Scientist: How does a small protein grip a surface where greasy side chains lie beside charged ones, when burying the first pays and stripping water from the second costs? Our target is a PAS domain-containing protein from Paracoccus.

Target sequence: MKPRKRLDYKAIFLGLPVAAIIAQDRIIMDCNGAALSLFRARRRDVVLQPFSVLYPDLDEFEAAGRRMEPSLIGGVPQDDNRIMRRLDGSHFWVRVRGHAFNPAVPHEMTAWLFSEITEDRDAKKTAISLTQRERDVAALLVDKLTSKQIAIALGISPKTVDIHRGSLLKKYSAASTTELIGMLRA

Starting minibinder: DEEILRVLFEFLREILKALEEGIRERIRNGTFKDDDIFISSNGWVMSLESIKQLRKIIEEYDKNQ

Modelled complex:
Amino acid sequence: MKPRKRLDYKAIFLGLPVAAIIAQDRIIMDCNGAALSLFRARRRDVVLQPFSVLYPDLDEFEAAGRRMEPSLIGGVPQDDNRIMRRLDGSHFWVRVRGHAFNPAVPHEMTAWLFSEITEDRDAKKTAISLTQRERDVAALLVDKLTSKQIAIALGISPKTVDIHRGSLLKKYSAASTTELIGMLRA
Amino acid sequence: DEEILRVLFEFLREILKALEEGIRERIRNGTFKDDDIFISSNGWVMSLESIKQLRKIIEEYDKNQ
Repeated sequence: MKPRKRLDYKAIFLGLPVAAIIAQDRIIMDCNGAALSLFRARRRDVVLQPFSVLYPDLDEFEAAGRRMEPSLIGGVPQDDNRIMRRLDGSHFWVRVRGHAFNPAVPHEMTAWLFSEITEDRDAKKTAISLTQRERDVAALLVDKLTSKQIAIALGISPKTVDIHRGSLLKKYSAASTTELIGMLRA
Repeated sequence: DEEILRVLFEFLREILKALEEGIRERIRNGTFKDDDIFISSNGWVMSLESIKQLRKIIEEYDKNQ
């Protein structure tokens, strides 16, 4: 067979230094080495699993899907920031960009890129470095919204709000939400 | 397949451009460090080594188009 001048799709995909996942009907069909490193996972624990295994809970998985649908249907790529779950059980902030190959059925076949948001490493630029969602949650906490109200306002699950609140408490060294609010107002 | 790679590389070019803009800003304002993790203006994060690898991969892909 004569070699065609075609790129080796598998080698390129597997070797990309950016985490990538291919999904069908929200089932993970393939992922690259960068994705396995990012999610601290073995390939066999990810491929052919529901995408939801990488989310804190089913509510956040469904909320993230709803947030991305306009971008997937409209064909205009937009980044989204969300908390996802590594297979060791830890949670982390992730920037996500997705593409739907059939906009009429947006989750039928999709491709995704992921990057960890590690603003702690850039905290030296400011006294306390907050992610965009932490800033959103902090603002609504100052307005005295409950986790349920914040979840509705931001289109995320209450569990995800609690994760953000926990991160804020840690970053401010606050023992309670009341103390945190006092610090945010100072 | 080829369509999947095409889409991924469209995204990767945009990400690389944003990361390189971030690097140029750090050089200009004197905060650049070789061992830093770089963040693009739109929040994509990569080490300098990964950025160099991504550039090479994109250049090789574009050469074969």

Colleague: The binder lays its first helix across a target helix and sheet, with a short strand and a second helix alongside. All structures and binding effects here are computed, not measured.

Scientist: Take the starting binder as the current lead. What about serine in place of Val7, glutamine in place of Phe11 and glutamine in place of Ile57?

Colleague: This mutant is predicted to weaken binding greatly, and has no reliable pose. Val7 touched target His99 and Phe101, Phe11 lay against target Pro77, Arg97, Gly98, His99 and Leu113, and Ile57 met target Leu16. Making all three polar probably sacrifices too much hydrophobic packing.

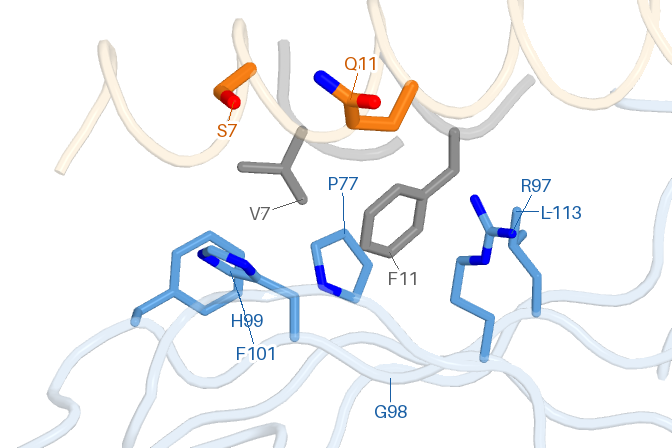
Glutamine in place of Phe11 and serine in place of Val7, overlaid on the earlier pose near target Arg97, His99 and Phe101, with old side chains gray, new ones orange and target residues blue. Each close-up shows one of several predicted models, with close polar atoms joined by dashes; some don't hold up in repeat predictions, and the text doesn't count them.

Scientist: And arginine in place of both Leu8 and Leu12, in the binder's first helix?

Colleague: The pair is predicted to destabilize the complex severely. The leucines covered target Phe13, Leu16, Val18 and Leu113, a greasy patch that offers a buried charge little compensation. No dependable pose emerges.

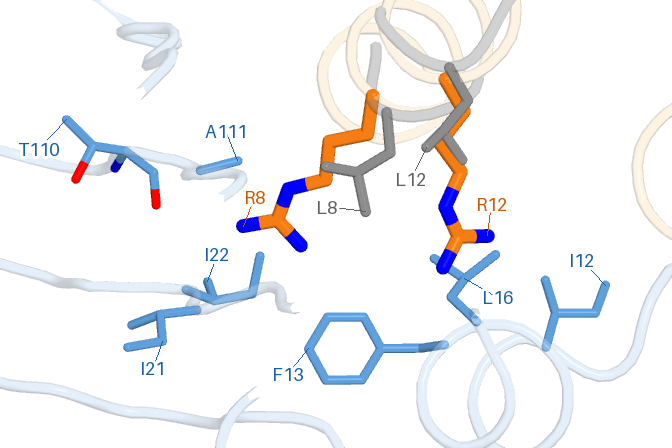
Arginine in place of Leu8 and Leu12, overlaid on the earlier pose near target Phe13 and Leu16.

Scientist: Suppose we put arginine in place of Glu2, valine in place of Leu8 and glycine in place of Leu12.

Colleague: That is predicted to impair binding drastically, again leaving the pose uncertain. Glu2 had no steady contact, so I suspect the leucine positions: valine reaches less far, while glycine fills nothing and loosens helices.

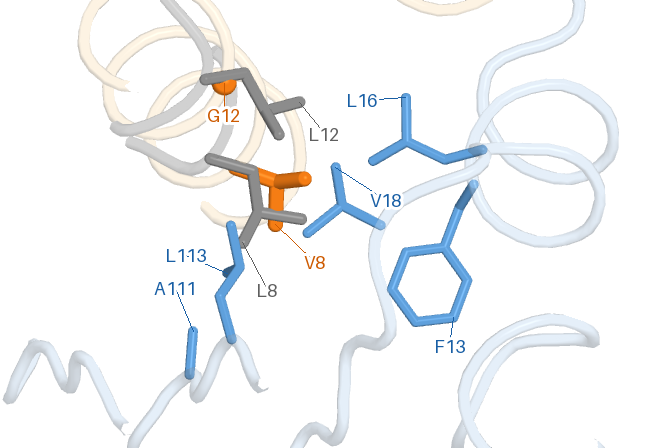
Valine in place of Leu8 and glycine in place of Leu12, with target Phe13, Val18 and Leu113.

Scientist: What about tryptophan in place of Phe11, with glutamine in place of Tyr61 in the second helix?

Colleague: The modelled interface deteriorates. The larger ring reaches target Ala111 and Trp112 but leaves Pro77, while Gln61 only grazes target Leu7, where tyrosine packed. Either change could outweigh a new contact between binder Ile39 and target Arg121.

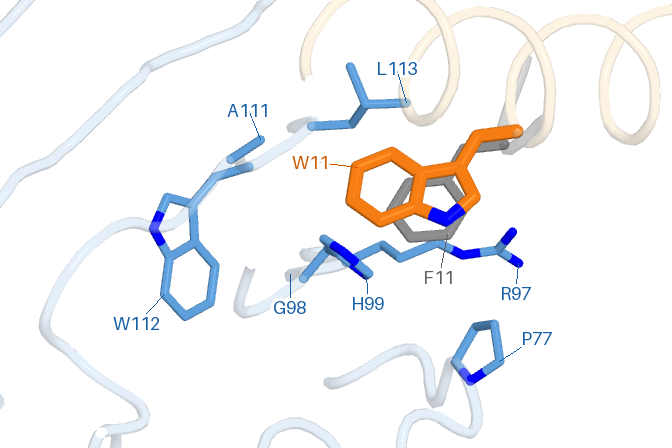
Tryptophan in place of Phe11, with target Pro77, Arg97, Ala111 and Trp112.

Scientist: Lysine in place of Glu2 and arginine in place of Phe11?

Colleague: Together they are predicted to weaken binding. Lys2 gains packing on target Tyr9, but Arg11 keeps only target Pro77 and Arg97 from the ring's contacts. A positive charge beside Arg97 may also be unwelcome.

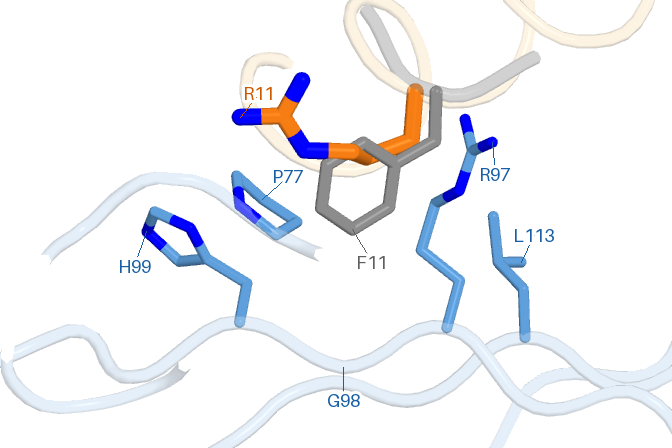
Arginine in place of Phe11, with target Pro77, Arg97 and His99.

Scientist: How about arginine in place of Leu5, alanine in place of Leu12 and alanine in place of Ile57?

Colleague: The mutant is predicted to destabilize the complex greatly, and cannot be placed with confidence. Leu5 rested on target Tyr9 and Ile12, and the other two shared target Leu16. Adding charge while trimming those side chains plausibly undoes the hydrophobic seal.

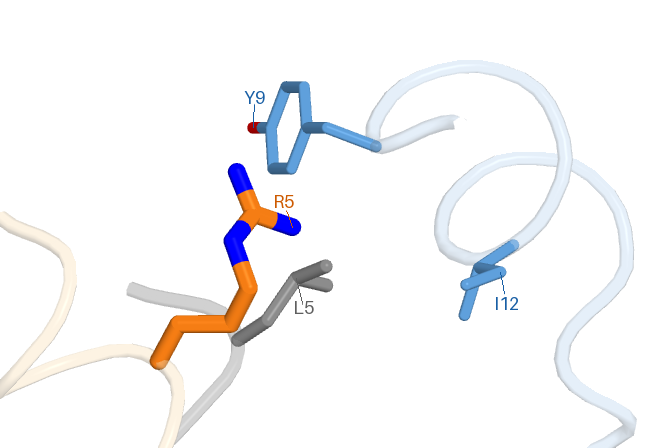
Arginine in place of Leu5, overlaid on the earlier pose beside target Tyr9 and Ile12.

Scientist: What does valine in place of Ile39 do, in the binder's first strand?

Colleague: It is predicted to leave binding essentially unchanged, so the starting design remains the current lead. Both branched residues suit a strand, and neither holds a steady target contact here.

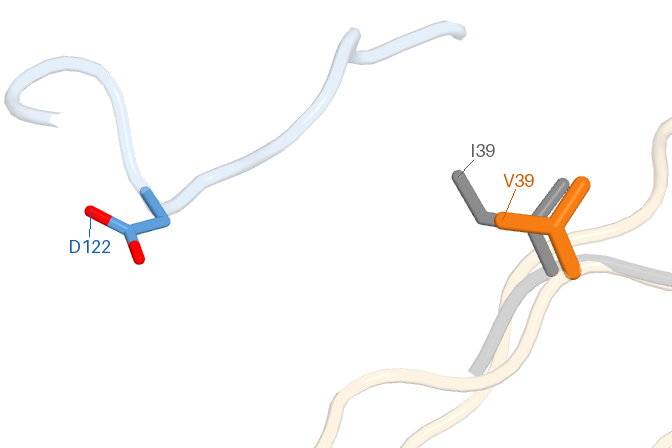
Valine in place of Ile39, with target Asp122.

Scientist: Consider arginine in place of Glu2, aspartate in place of Glu3 and valine in place of Glu14.

Colleague: These are predicted to impair binding. Arg2 packs on target Tyr9 but approaches the like charge of target Arg6. The shorter Asp3 nearly loses target Phe101, and Val14 gives up the salt bridge to target Arg97. Each could contribute.

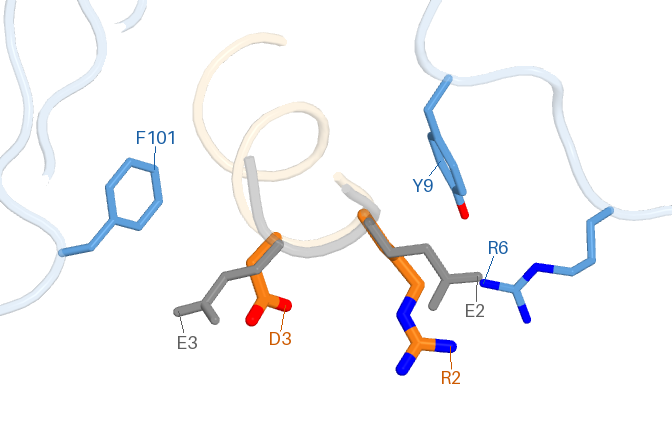
Arginine in place of Glu2 and aspartate in place of Glu3, with target Arg6, Tyr9 and Phe101.

Scientist: And methionine in place of Asp1, at the binder's tip?

Colleague: This substitution is predicted to strengthen binding, and the mutant becomes the current lead. Aspartate hardly reached target Tyr9, whereas methionine packs on target Tyr9, Phe13 and Ile22. A flexible nonpolar chain seems to extend the hydrophobic interface. Binder Leu8, Phe9 and Ile57 also pick up target Ala111, Leu16 and Pro17, respectively.

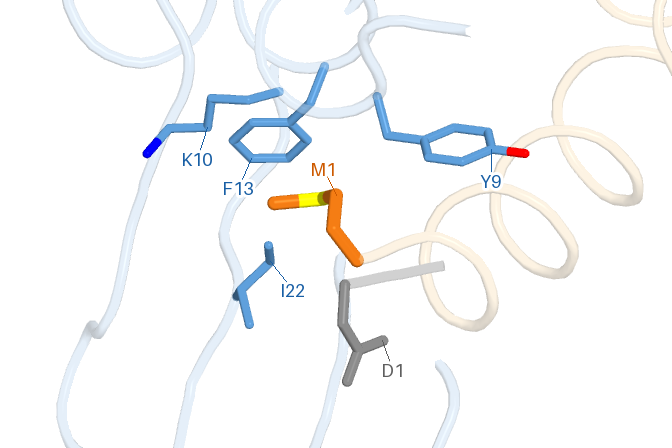
Methionine in place of Asp1, with target Tyr9, Phe13 and Ile22.

Scientist: What about histidine in place of Phe11 and aspartate in place of Gly22?

Colleague: The modelled interface improves, and both join Met1 in the current lead. His11 covers less than phenylalanine, but keeps target Pro77 and Arg97 and hydrogen-bonds to the latter. A compact polar ring may suit that spot. Position 22 has no steady target contact either way, though replacing glycine could stabilize the helix, so the credit cannot be divided.

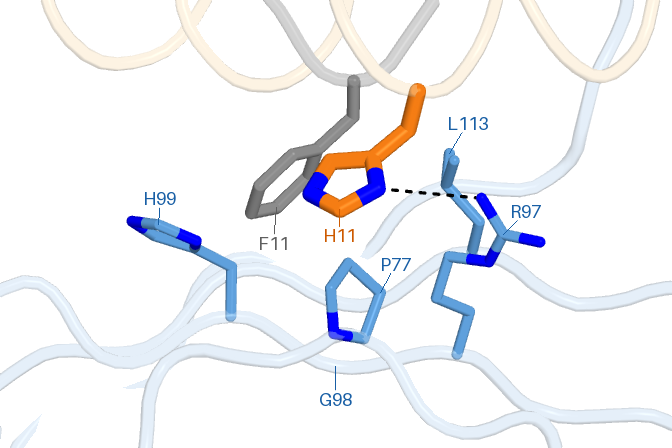
Histidine in place of Phe11, with target Pro77, Arg97 and His99.

Scientist: Now alanine in place of Leu5, aspartate in place of Gly43 and asparagine in place of Gln65?

Colleague: The combination is predicted to destabilize the complex. Ala5 keeps target Tyr9 but loses Ile12 and Phe13, and binder Met1 slips off target Ile22. Asp43 gains packing on target Arg95, while the binder's tail stays only loosely in touch. Lost hydrophobic packing is the likeliest cause.

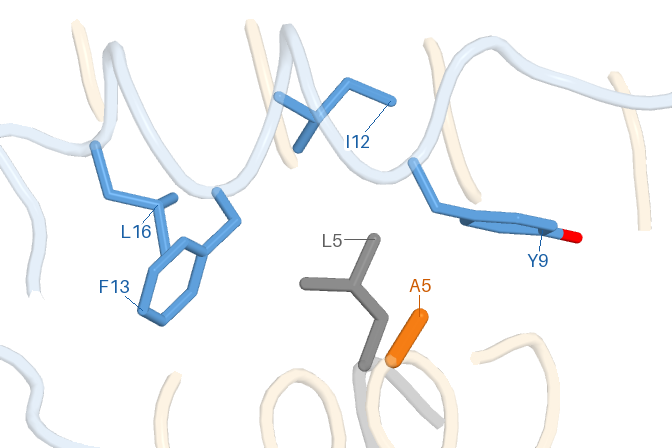
Alanine in place of Leu5, with target Tyr9, Ile12 and Phe13.

Scientist: Take valine in place of Glu2, isoleucine in place of Glu14 and phenylalanine in place of Leu54.

Colleague: The modelled interface deteriorates sharply. The glutamates' hydrogen bond to target Tyr9 and salt bridge to target Arg97 disappear. Phe54 still meets target Pro17, but binder Met46 loses it, and binder Val45 loses its backbone bond to target Ser115. Perhaps the bulkier ring displaces that strand.

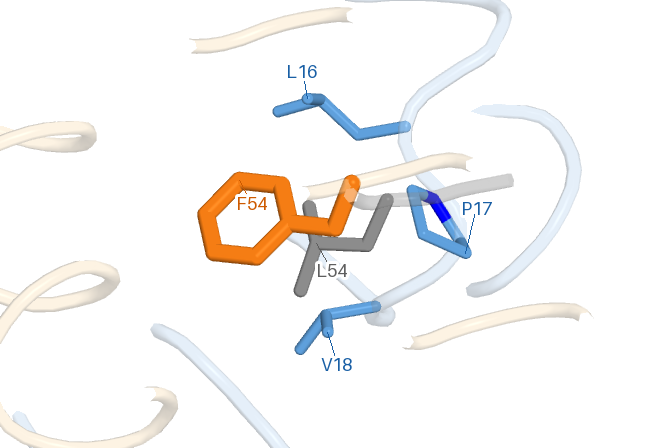
Phenylalanine in place of Leu54, with target Leu16, Pro17 and Val18.

Scientist: Arginine in place of Lys33, in a binder loop?

Colleague: Predicted binding stays about the same, and the current lead keeps lysine. The charge is conserved, and neither residue steadily touches the target.

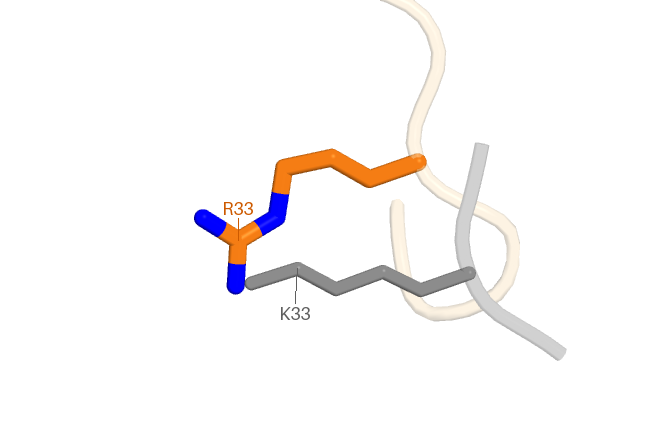
Arginine in place of Lys33, with no target residue close enough to draw.

Scientist: What about tyrosine in place of Phe9 and asparagine in place of His11?

Colleague: They are predicted to weaken binding greatly. Tyr9 in the binder keeps target Ile12 but loses Leu16, possibly because its hydroxyl suits those greasy surroundings poorly. Asn11 still hydrogen-bonds to target Arg97 but leaves Pro77. That bond alone does not rescue this mutant.

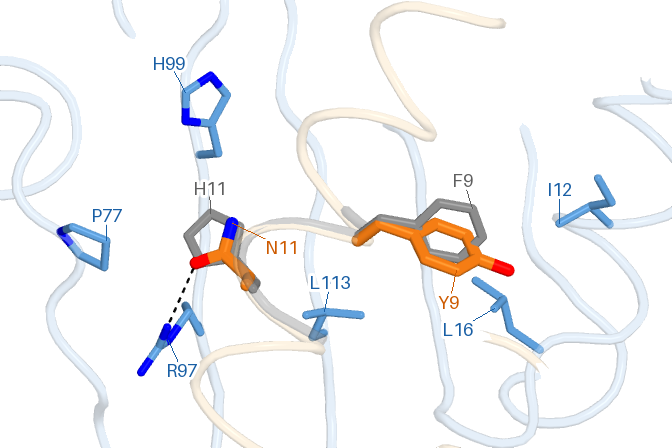
Asparagine in place of His11 and tyrosine in place of Phe9, with target Ile12, Leu16, Pro77 and Arg97.

Scientist: And valine in place of Ile39 with proline in place of Trp44, in the binder's strands?

Colleague: This is predicted to impair binding. Either residue at 39 now touches target Arg121, so suspicion falls on proline. Trp44 hydrogen-bonded to target Asp79 and spread across the sheet, including Arg95, Arg97 and Leu113, whereas proline touches only Ser115. The binder also loses Val45's backbone bond to target Ser115, and the His11 and Glu14 bonds to target Arg97.

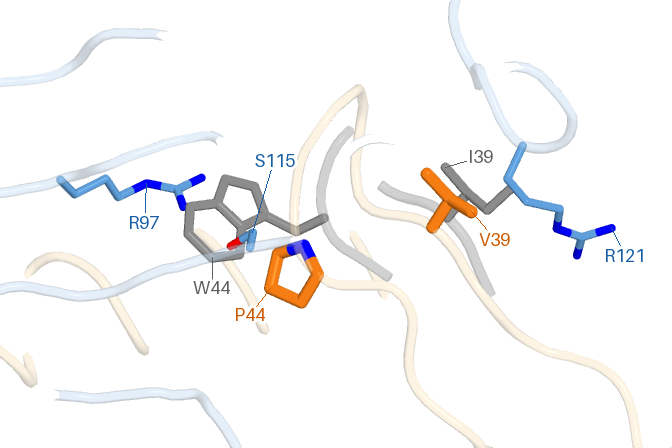
Proline in place of Trp44 and valine in place of Ile39, with the old binder overlaid on the new pose near target Arg97, Ser115 and Arg121.

Scientist: Suppose valine in place of Phe9, tyrosine in place of Leu12 and methionine in place of Ser41.

Colleague: That mutant is predicted to destabilize the complex severely, with no trustworthy pose. Ser41 had no steady contact, but Phe9 and Leu12 both packed on target Leu16. Valine may leave a gap, while tyrosine may be too bulky and polar for a space that leucine fits.

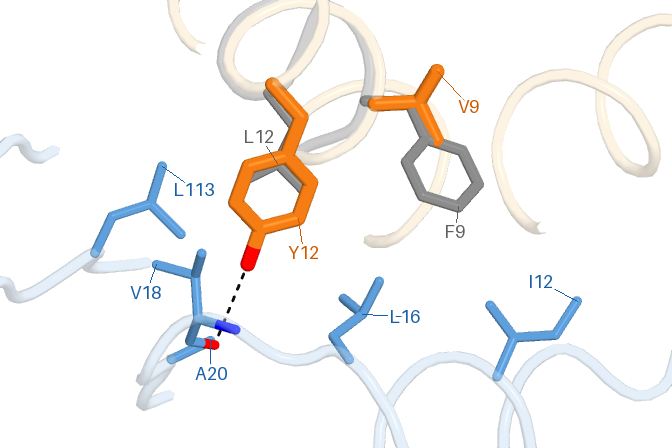
Tyrosine in place of Leu12 and valine in place of Phe9, with target Ile12, Leu16 and Val18.

Scientist: Glycine in place of Leu5 and tyrosine in place of Glu14?

Colleague: Here the modelled interface deteriorates markedly. Gly5 merely brushes target Tyr9, and binder Met1 loses target Phe13 and Ile22, suggesting a loosened helix end. Tyr14 hydrogen-bonds to target Asp79 and packs on Arg97, but cannot supply the salt bridge.

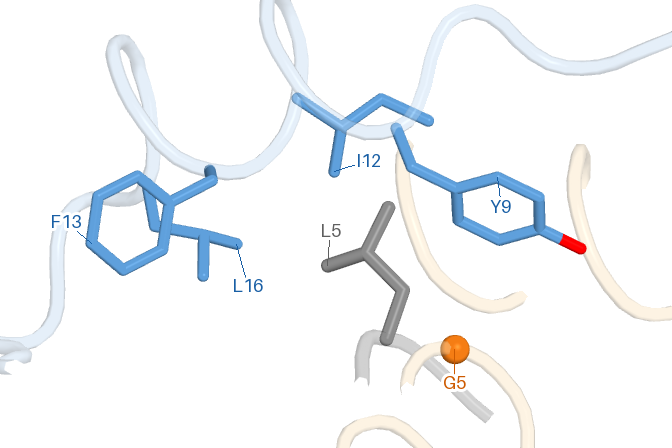
Glycine in place of Leu5, with target Tyr9, Ile12 and Phe13.

Scientist: What about lysine in place of Glu2, valine in place of Ile39 and serine in place of Val45?

Colleague: These are predicted to improve binding, and all enter the current lead. Ser45 keeps the backbone bond to target Ser115 and adds hydrogen bonds to Ser115 and the Glu116 backbone. Lys2 packs on target Tyr9 without glutamate's hydrogen bond, and Val39 still touches target Arg121. Serine's hydroxyl is the most plausible contributor, although it is never tested alone.

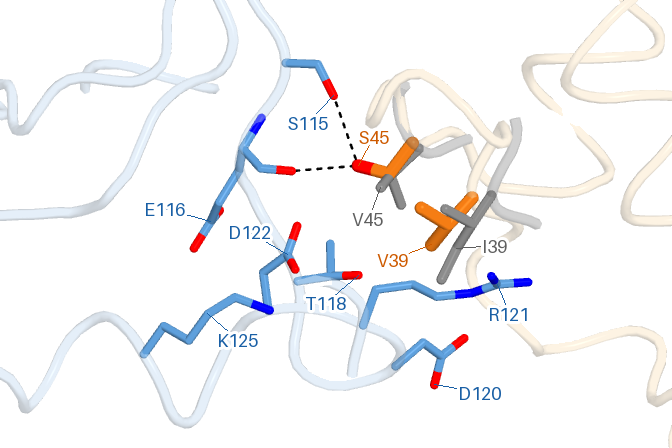
Serine in place of Val45 and valine in place of Ile39, with target Ser115, Glu116 and Arg121.

Scientist: Which design comes out best overall?

Colleague: That one, carrying Met1, Lys2, His11, Asp22, Val39 and Ser45. It is predicted to bind far more strongly than the start, with a confidently modelled interface.

Final sequence: MKEILRVLFEHLREILKALEEDIRERIRNGTFKDDDIFVSSNGWSMSLESIKQLRKIIEEYDKNQ

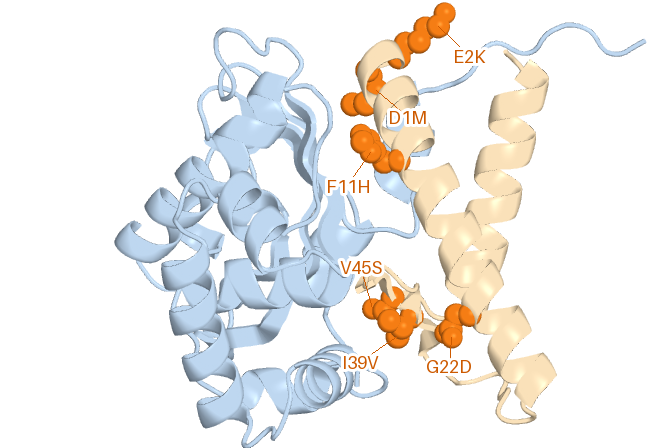
The final complex, with the target pale blue, the binder pale orange and side chains that differ from the start as orange spheres.

Scientist: So what does this target want from a binder?

Colleague: The predictions favor a continuous hydrophobic face: binder Met1, Leu5, Leu8, Phe9 and Leu12 against target Tyr9, Ile12, Phe13, Leu16, Val18 and Leu113. Around target Arg97, they favor a compact polar ring at binder position 11 and a carboxylate at 14. The binder's strand fares best with tryptophan at 44, covering the sheet and bonding to target Asp79, and serine at 45, bonding to target Ser115 and Glu116.

They disfavor charging or shrinking the core leucines, enlarging Leu12, removing Glu14's charge and putting proline at 44. Most of these lessons come from combined substitutions, so the overall pattern is firmer than any one residue's share in it.